User: The target is UPF0102 protein cgR_1859 from Corynebacterium glutamicum: MKTQKQYLGAFGEDVALQQYLDDQATLLDRNVRYSCGELDLIVRLASGVVVFVEVKTRRGSAFDSAAAVNNQKMLRMRRAAALWLEGKPYTPIRFDVVAIVLDPHTGRPGITVYEDVEHGAR

The starting design is a 63-residue minibinder: MSRAALRRDLERRRRANRRFARRVIAFVAENAGSLSEEDARFLLSLVDLSYELIVEPAERRLQ

A model of the two together, with the target as the first chain:
């Protein structure tokens, strides 16, 4: 049975995916789960770069939902990405975080994309 | 993109949105006794936001 949080998450993933697709990316995979970690979305940009996207969707103010990905989450994402890449041709990769904040008082979503967080976060 | 491809893309988005809407509406109805009125309204608002953010851009491309 899905929960309220699962519907919010599904909404956020669909919105995030469409942001990439509208910017001419293609979907390679989604909701990939390994014992070591998970990958929400995997897309290929028009440039050819493969992007592993973490989607964070929050009900609340934008400040309450600040989308920093901690080091342990980054490690889990890197491990999952390595498994997903196994056996595939070499490609440049990138890790992004998409933060979606839904303010129940205004009804407007705030969407922020943090590109290349592995290199920029360090 | 051709107008035919744009129309197919729009119809795909509309179908997906209708499926999402049906699932959310069913969930709210099935859980009416346990959901607060505020939570129910919030969940239903996701259907409207999904349409606005996903379907409407495709509709505008066909204008």
């Amino acid at each position: 049975m899905k929960t309220q949080k699962q519907y919010l998450g599904a909404f956020g993933e669909d919105v995030a995916l469409q942001q990439y697709l509208d910017d001419q990316a293609t979907l390679l995979d989604r909701n990939v789960r390994y014992s070591c970690g998970e990958l929400d979305l995997i897309v290929r940009l028009a440039s050819g770069v493969v992007v592993f996207v973490e989607v964070k969707t929050r009900r609340g103010s934008a400040f309450d939902s600040a989308a920093a990905v901690n080091n342990q989450k980054m490690l889990r994402m890197r491990r999952a990405a390595a498994l997903w890449l196994e056996g595939k041709p070499y490609t440049p990769i990138r890790f992004d975080v998409v933060a979606i904040v839904l303010d129940p008082h205004t009804g407007r979503p705030g969407i922020t994309v943090y590109e290349d967080v592995e290199h920029g976060a360090r | 993109m051709s107008r035919a491809a744009l129309r197919r893309d729009l119809e795909r988005r509309r179908r997906a949105n209708r499926r999402f809407a049906r699932r959310v509406i069913a969930f709210v109805a099935e859980n009416a006794g346990s959901l607060s009125e505020e939570d129910a309204r919030f969940l239903l608002s996701l259907v409207d936001l999904s349409y606005e953010l996903i379907v409407e851009p495709a509709e505008r491309r066909l204008q």

Where does it sit?

Reply: Its two helices lie against the target helix bearing Q4, Y7, L8, F11, V15 and Q18, and reach the strand residues R59, L102 and P109. The contacts are largely hydrophobic, flanked by salt bridges from binder R13 to target D22 and binder D39 to target R59. All structures and effects here come from computation, not experiment.

User: If we introduce L46Q, should we expect the binder to improve?

Reply: No, expect a large decline. Binder L46, in helix 2, rests on target L8 and F11, and with glutamine no reliable pose emerges. A polar amide probably suits this greasy surface poorly.

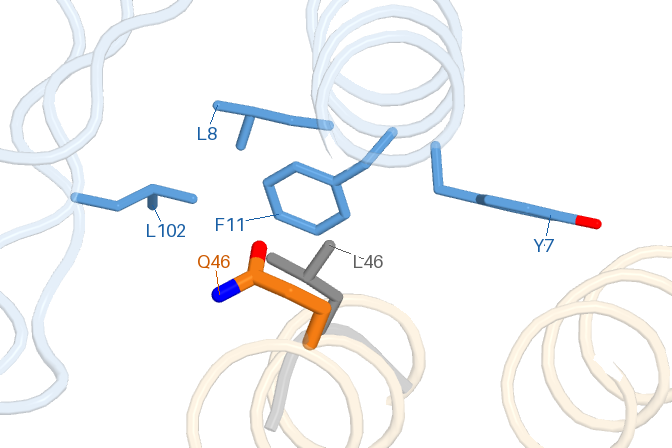
L46Q overlaid on the parent pose near target Y7, L8, F11 and L102, with the old side chain gray, the new one orange and target residues blue. Each close-up shows one of several predicted models, with close polar atoms joined by dashes; the description keeps to bonds found in a majority of the models.

User: Is this binder improved by D39H+L53F?

Reply: It appears not; predicted binding worsens sharply. In helix 2, D39 pairs with target R59 and hydrogen-bonds to Q4, while L53 lies against V15 and P109. The variant has no dependable pose. Histidine gives up the negative charge and phenylalanine adds bulk, so either could be responsible.

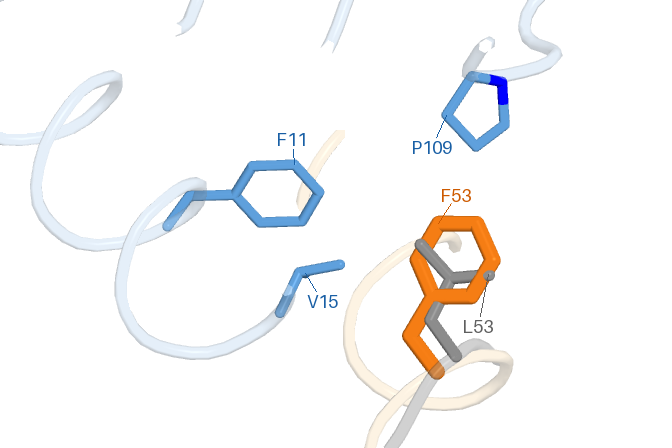
L53F overlaid on the parent pose near target F11, V15 and P109.

User: Does L49W favour binding or disfavour it?

Reply: Favours it, in the predictions. Leucine at this helix 2 position touches only target F11. Tryptophan keeps that contact, extends to G107, R108 and P109, and hydrogen-bonds to the T106 backbone. Binder F42 also gains G107, and S45 bonds to the T106 backbone. The broad ring seems to bridge the target's helix and its strand region. L49W joins the parent sequence.

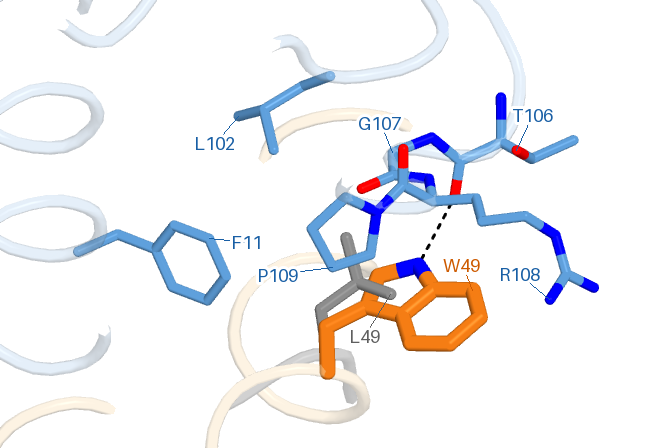
L49W with target F11, T106, G107, R108 and P109.

User: Does binding get worse or better with R12L+L35Q?

Reply: Most likely neither. R12 in helix 1 only grazes target Q18, and L35 in the loop only grazes Q4. Neither replacement makes a lasting contact, so little seems at stake in this pose. The parent sequence stays.

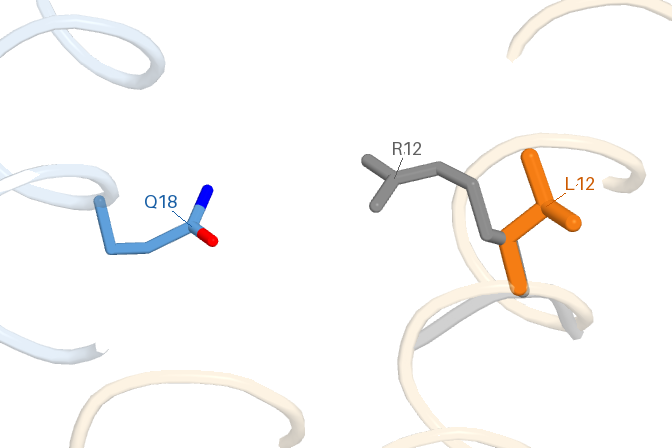
R12L beside target Q18.

User: Should we expect an improvement from R23E?

Reply: No, expect no meaningful change. In helix 1, R23 leans on target Y7. Glutamate keeps that contact and adds a backbone hydrogen bond to Y7 and a salt bridge with K2. Exposed salt bridges compete with water, which may be why this one brings no gain. It is not kept.

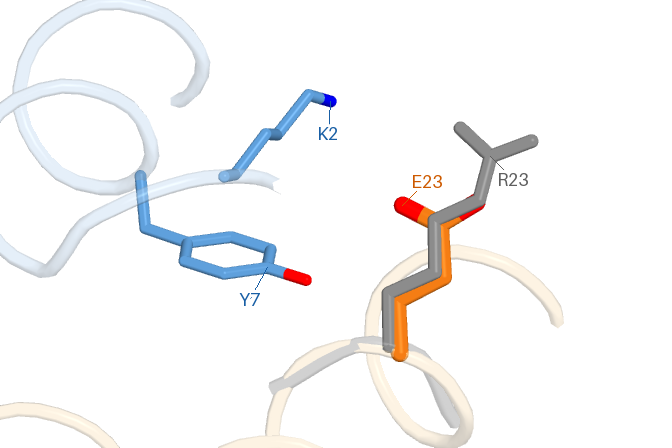
R23E with target K2 and Y7.

User: Is the binder improved by I54V?

Reply: It appears not; predicted binding worsens. I54, in helix 2, spans target D14, V15 and Q18, whereas valine, one carbon smaller, reaches only D14. The lost packing is the likely cost.

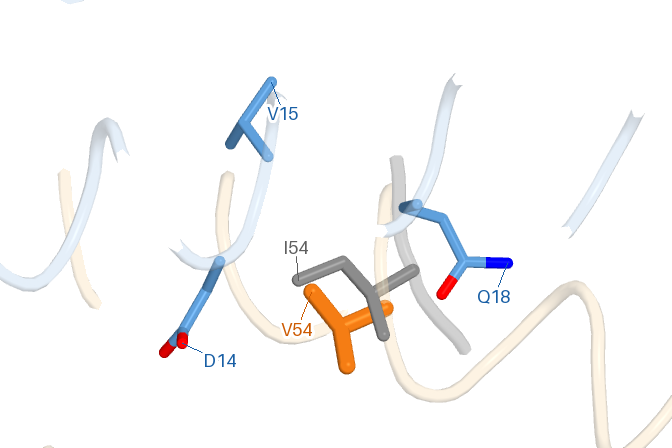
I54V with target D14, V15 and Q18.

User: Does L46F+I54F favour binding or disfavour it?

Reply: Disfavours it strongly, the predictions say. The parent's L46 fits against target L8 and F11, and I54 against D14, V15 and Q18. With both enlarged, no trustworthy pose is found. The rings may crowd the interface, though their effects cannot be separated.

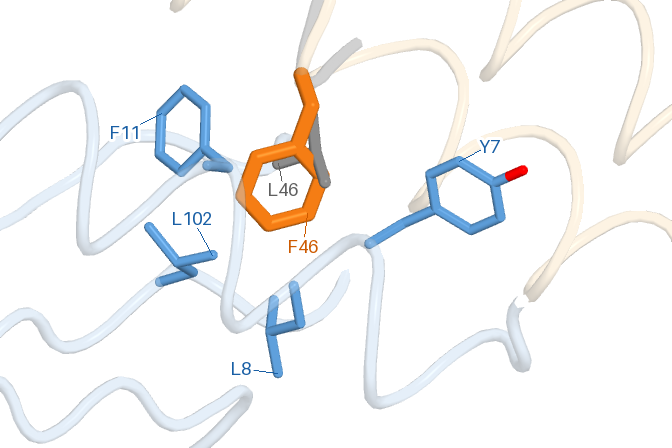
L46F overlaid on the parent pose near target Y7, L8, F11 and L102.

User: Can you tell me whether binding gets worse or better with R13M?

Reply: Much worse, most likely. R13, in helix 1, lies along target Q18 and forms a salt bridge with D22. Methionine is similarly long but uncharged, and the model no longer places the binder with confidence. That suggests the charged tip helps anchor this end.

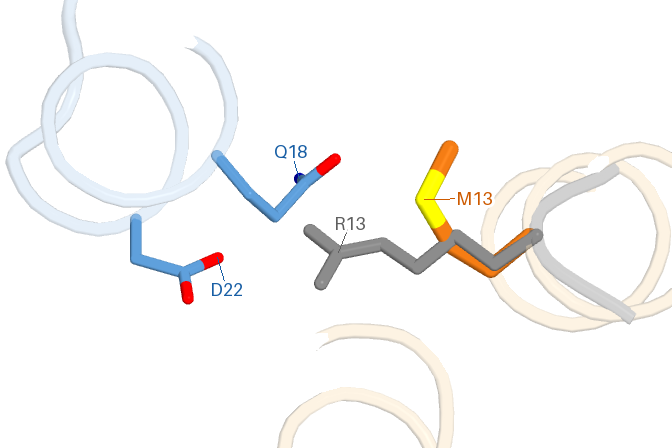
R13M overlaid on the parent pose near target Q18 and D22.

User: If we introduce R7E+R23E, should we expect the binder to improve?

Reply: No, expect about the same binding. Both are in helix 1. Position 7 has no stable target contact with either charge, and E23 rests on target Y7 as arginine does. The K2 salt bridge does not recur, suggesting it is marginal. Neither mutation is carried forward.

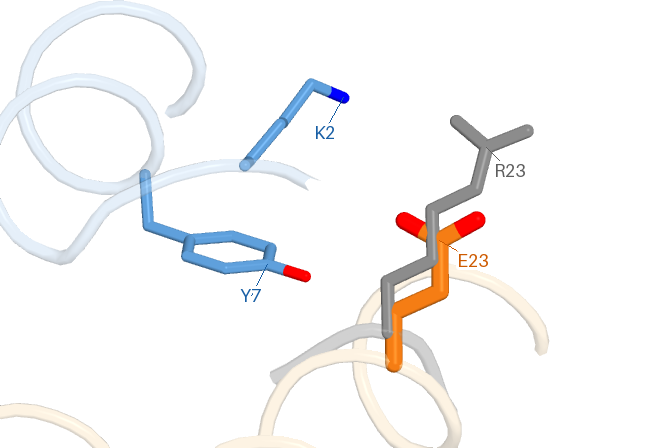
R23E with target K2 and Y7.

User: Is this binder improved by F42Q?

Reply: It appears not; modelled binding weakens. F42, in helix 2, nestles among target L8, R59, L102, P104 and G107, and glutamine retains only R59. Hydrogen bonds from binder E38 to H105, and from S45 and W49 to the T106 backbone, also disappear. The ring seems to hold this whole region against the target.

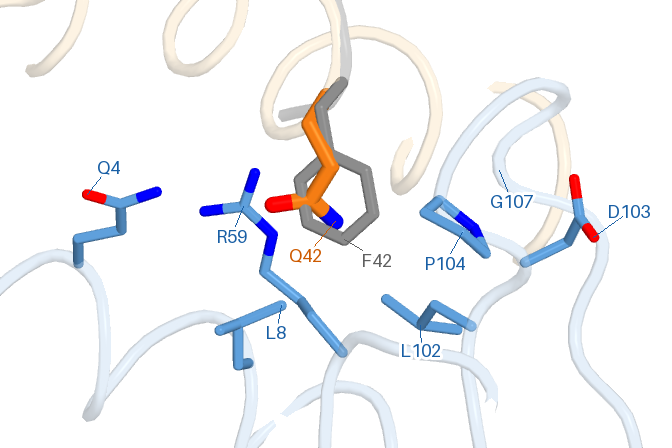
F42Q with target L8, R59, L102, P104 and G107.

User: Does L43F favour binding or disfavour it?

Reply: Disfavours it, by prediction. L43, in helix 2, contacts target Q4. Phenylalanine adds L8, but binder F27 loses target T3 and binder I54 loses V15. The extra bulk may nudge the binder out of its close fit.

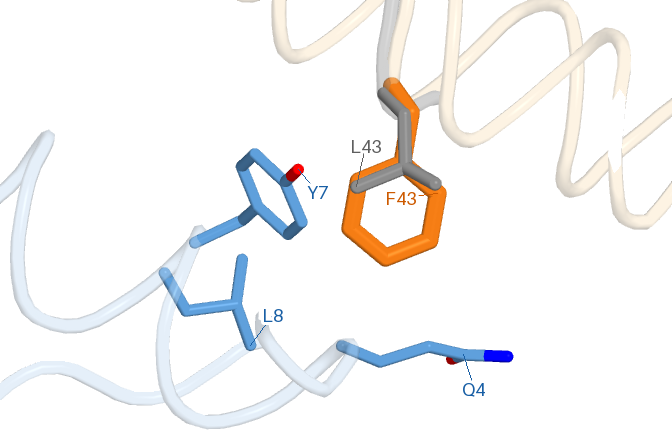
L43F with target Q4, Y7 and L8.

User: Does binding get worse or better with S50Y+I54V?

Reply: Better, most likely. In helix 2, S50 touches only target F11, while tyrosine lies on both F11 and D14 and hydrogen-bonds to D14. V54 contacts only V15, and binder R13 gains a hydrogen bond to Q18. Since I54V alone is unfavourable on the same parent, the tyrosine probably supplies the gain, its ring suiting F11 and its hydroxyl the neighbouring acid. Both mutations enter the parent sequence.

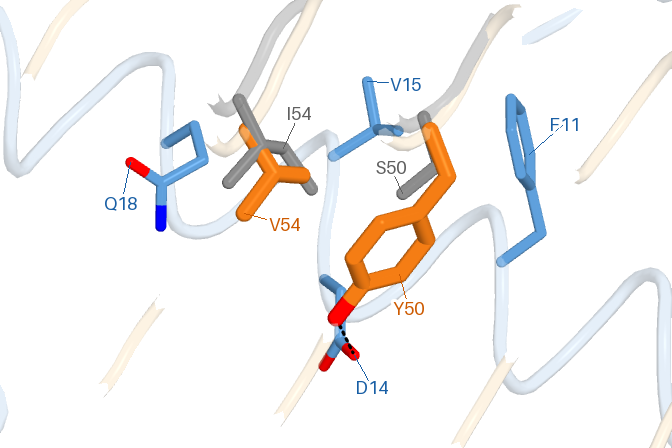
S50Y+I54V with target F11, D14, V15 and Q18.

User: Should we expect F27P+S45D to improve the binder?

Reply: No, expect a steep decline. F27, in helix 1, covers target T3 and Y7, whereas proline only brushes Y7. In helix 2, D45 loses the serine's hydrogen bond to the T106 backbone. Some packing shifts toward Q4 and Y7, while binder D39 loses R59 and F42 loses L102 and P104. Proline may distort the helix, and aspartate cannot normally donate a hydrogen bond, so both are suspect.

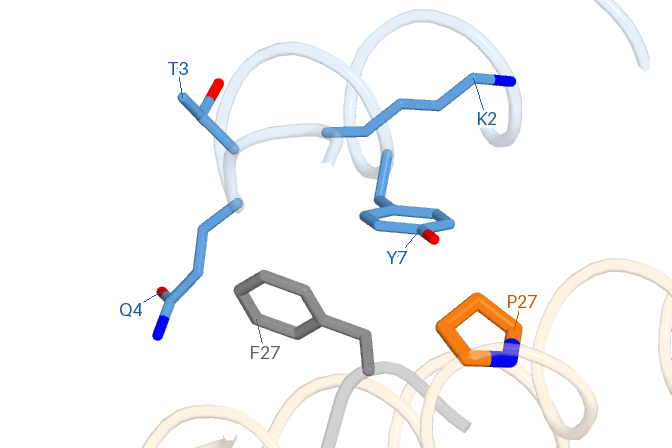
F27P with target K2, T3, Q4 and Y7.

User: Is the binder improved by V54E?

Reply: It appears not; predicted binding falls greatly. V54 sits on target V15, and glutamate leaves it for Q18. Besides giving up a hydrophobic contact, this puts a negative charge near target D14, which is probably unwelcome.

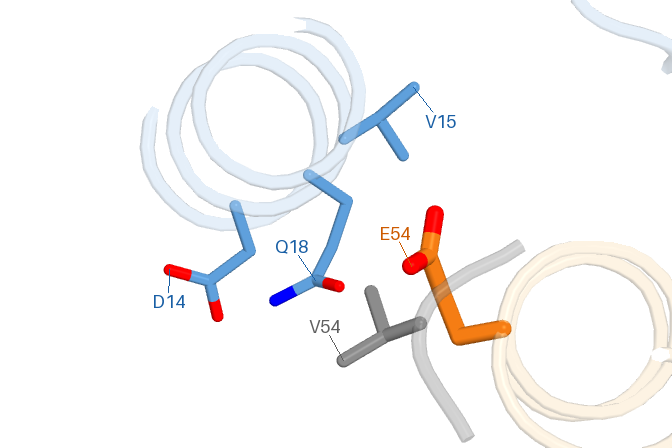
V54E with target D14, V15 and Q18.

User: Does R23Q+L43I favour binding or disfavour it?

Reply: The predictions disfavour it. R23 scarcely reaches target Y7 in this parent, while glutamine rests on it and makes a backbone hydrogen bond. I43 contacts Q4, as leucine does. These contacts do not explain the decline. Position 23 tolerates glutamate, which points tentatively to L43I, but no variant isolates it.

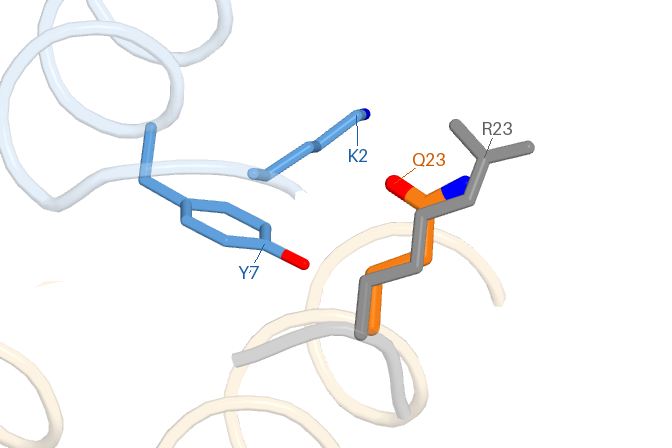
R23Q with target K2 and Y7.

User: Does binding get worse or better with F20L+F42Q?

Reply: Far worse, most likely. F20, in helix 1, meets target F11, and leucine loses that aromatic contact. Q42 again keeps only R59. The hydrogen bonds to T106 and from binder Y50 to D14 vanish, though W49 finds the G107 backbone. F42Q is already unfavourable alone on an earlier parent, and F20L may deepen the loss.

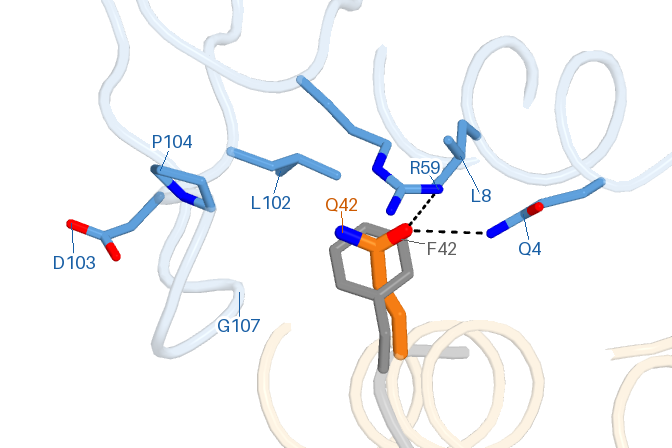
F42Q with target L8, R59, L102, P104 and G107.

User: If we introduce F42V+R61Y, should we expect the binder to improve?

Reply: No, expect a large drop. Valine, like glutamine, keeps only target R59 from the F42 pocket, suggesting that size matters as well as hydrophobicity. Near the end of helix 2, R61 forms a salt bridge with target D22 in this parent, and tyrosine makes no lasting contact. Binder R13 also loses its hydrogen bond to Q18. Both mutations may contribute.

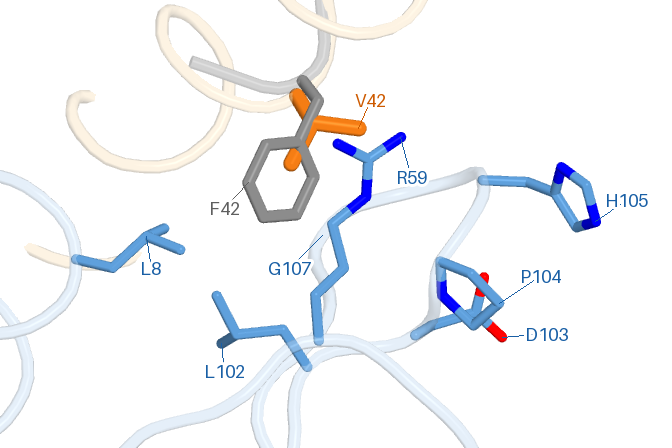
F42V with target L8, R59, L102, P104 and G107.

User: Is this binder improved by D9R?

Reply: It appears so, in the predictions. Position 9, in helix 1, makes no persistent target contact before or after, but the pose shifts. Binder R8 gains a salt bridge with target D23, and R12 settles on L21 and hydrogen-bonds to its backbone. In exchange, a hydrogen bond from R13 to Q18, the D39 salt bridge with R59 and the F42 contact with L102 are lost. The effect looks indirect: a more positive helix may be drawn toward the acidic D22 and D23 loop. D9R is kept.

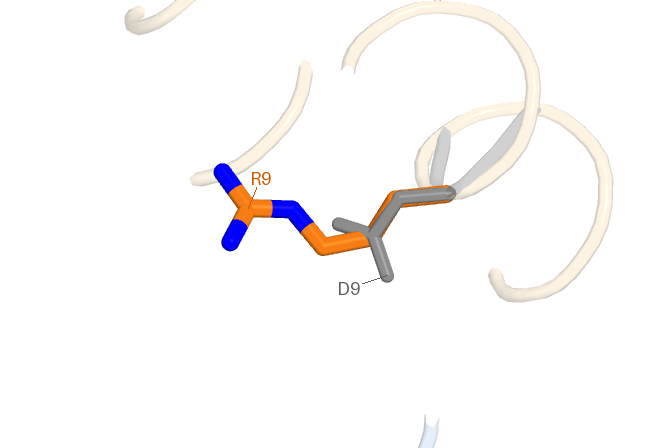
D9R, with the old binder overlaid on the new pose and no target residue close enough to draw.

User: Which design comes out best overall?

Reply: The one carrying D9R+L49W+S50Y+I54V, which has a confidently modelled interface and is predicted to bind far better than the start: MSRAALRRRLERRRRANRRFARRVIAFVAENAGSLSEEDARFLLSLVDWYYELVVEPAERRLQ

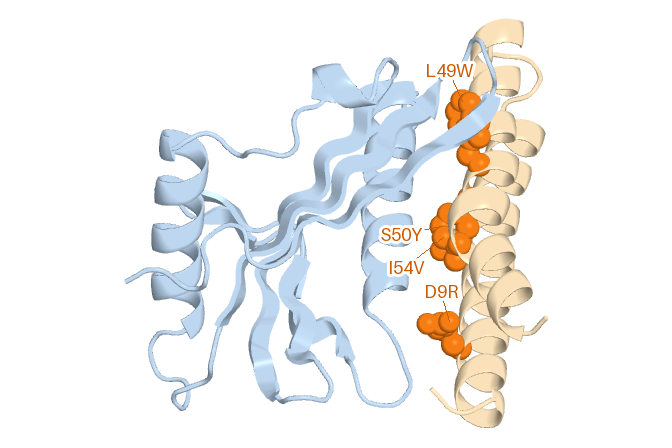
The final complex, with the target pale blue, the binder pale orange and side chains that differ from the start as orange spheres.

User: What does this target want from a binder?

Reply: The predictions favour a hydrophobic core around target F11, formed by binder F20, L46, W49, Y50 and L53. Large aromatics suit position 49, reaching toward target L102, P104 and P109, and position 50, extending over D14. They also favour phenylalanine at 42, against target L8 and R59, leucine at 43 and 46, and an aliphatic residue at 54, against V15. Binder V24 and F27 cover target Y7.

At the edge formed by target Q18, L21, D22 and D23, the predictions favour positive charge on helix 1, with R8, R12 and R13 making contact and R9 apparently helping indirectly. Binder positions 7, 23 and 35 look tolerant.

They disfavour polar replacements at 42, 46 and 54, removing the charge at 13 and adding bulk at 43. Phenylalanine at 46, 53 or 54, valine at 42 and proline at 27 also look risky, though each appears only alongside another mutation.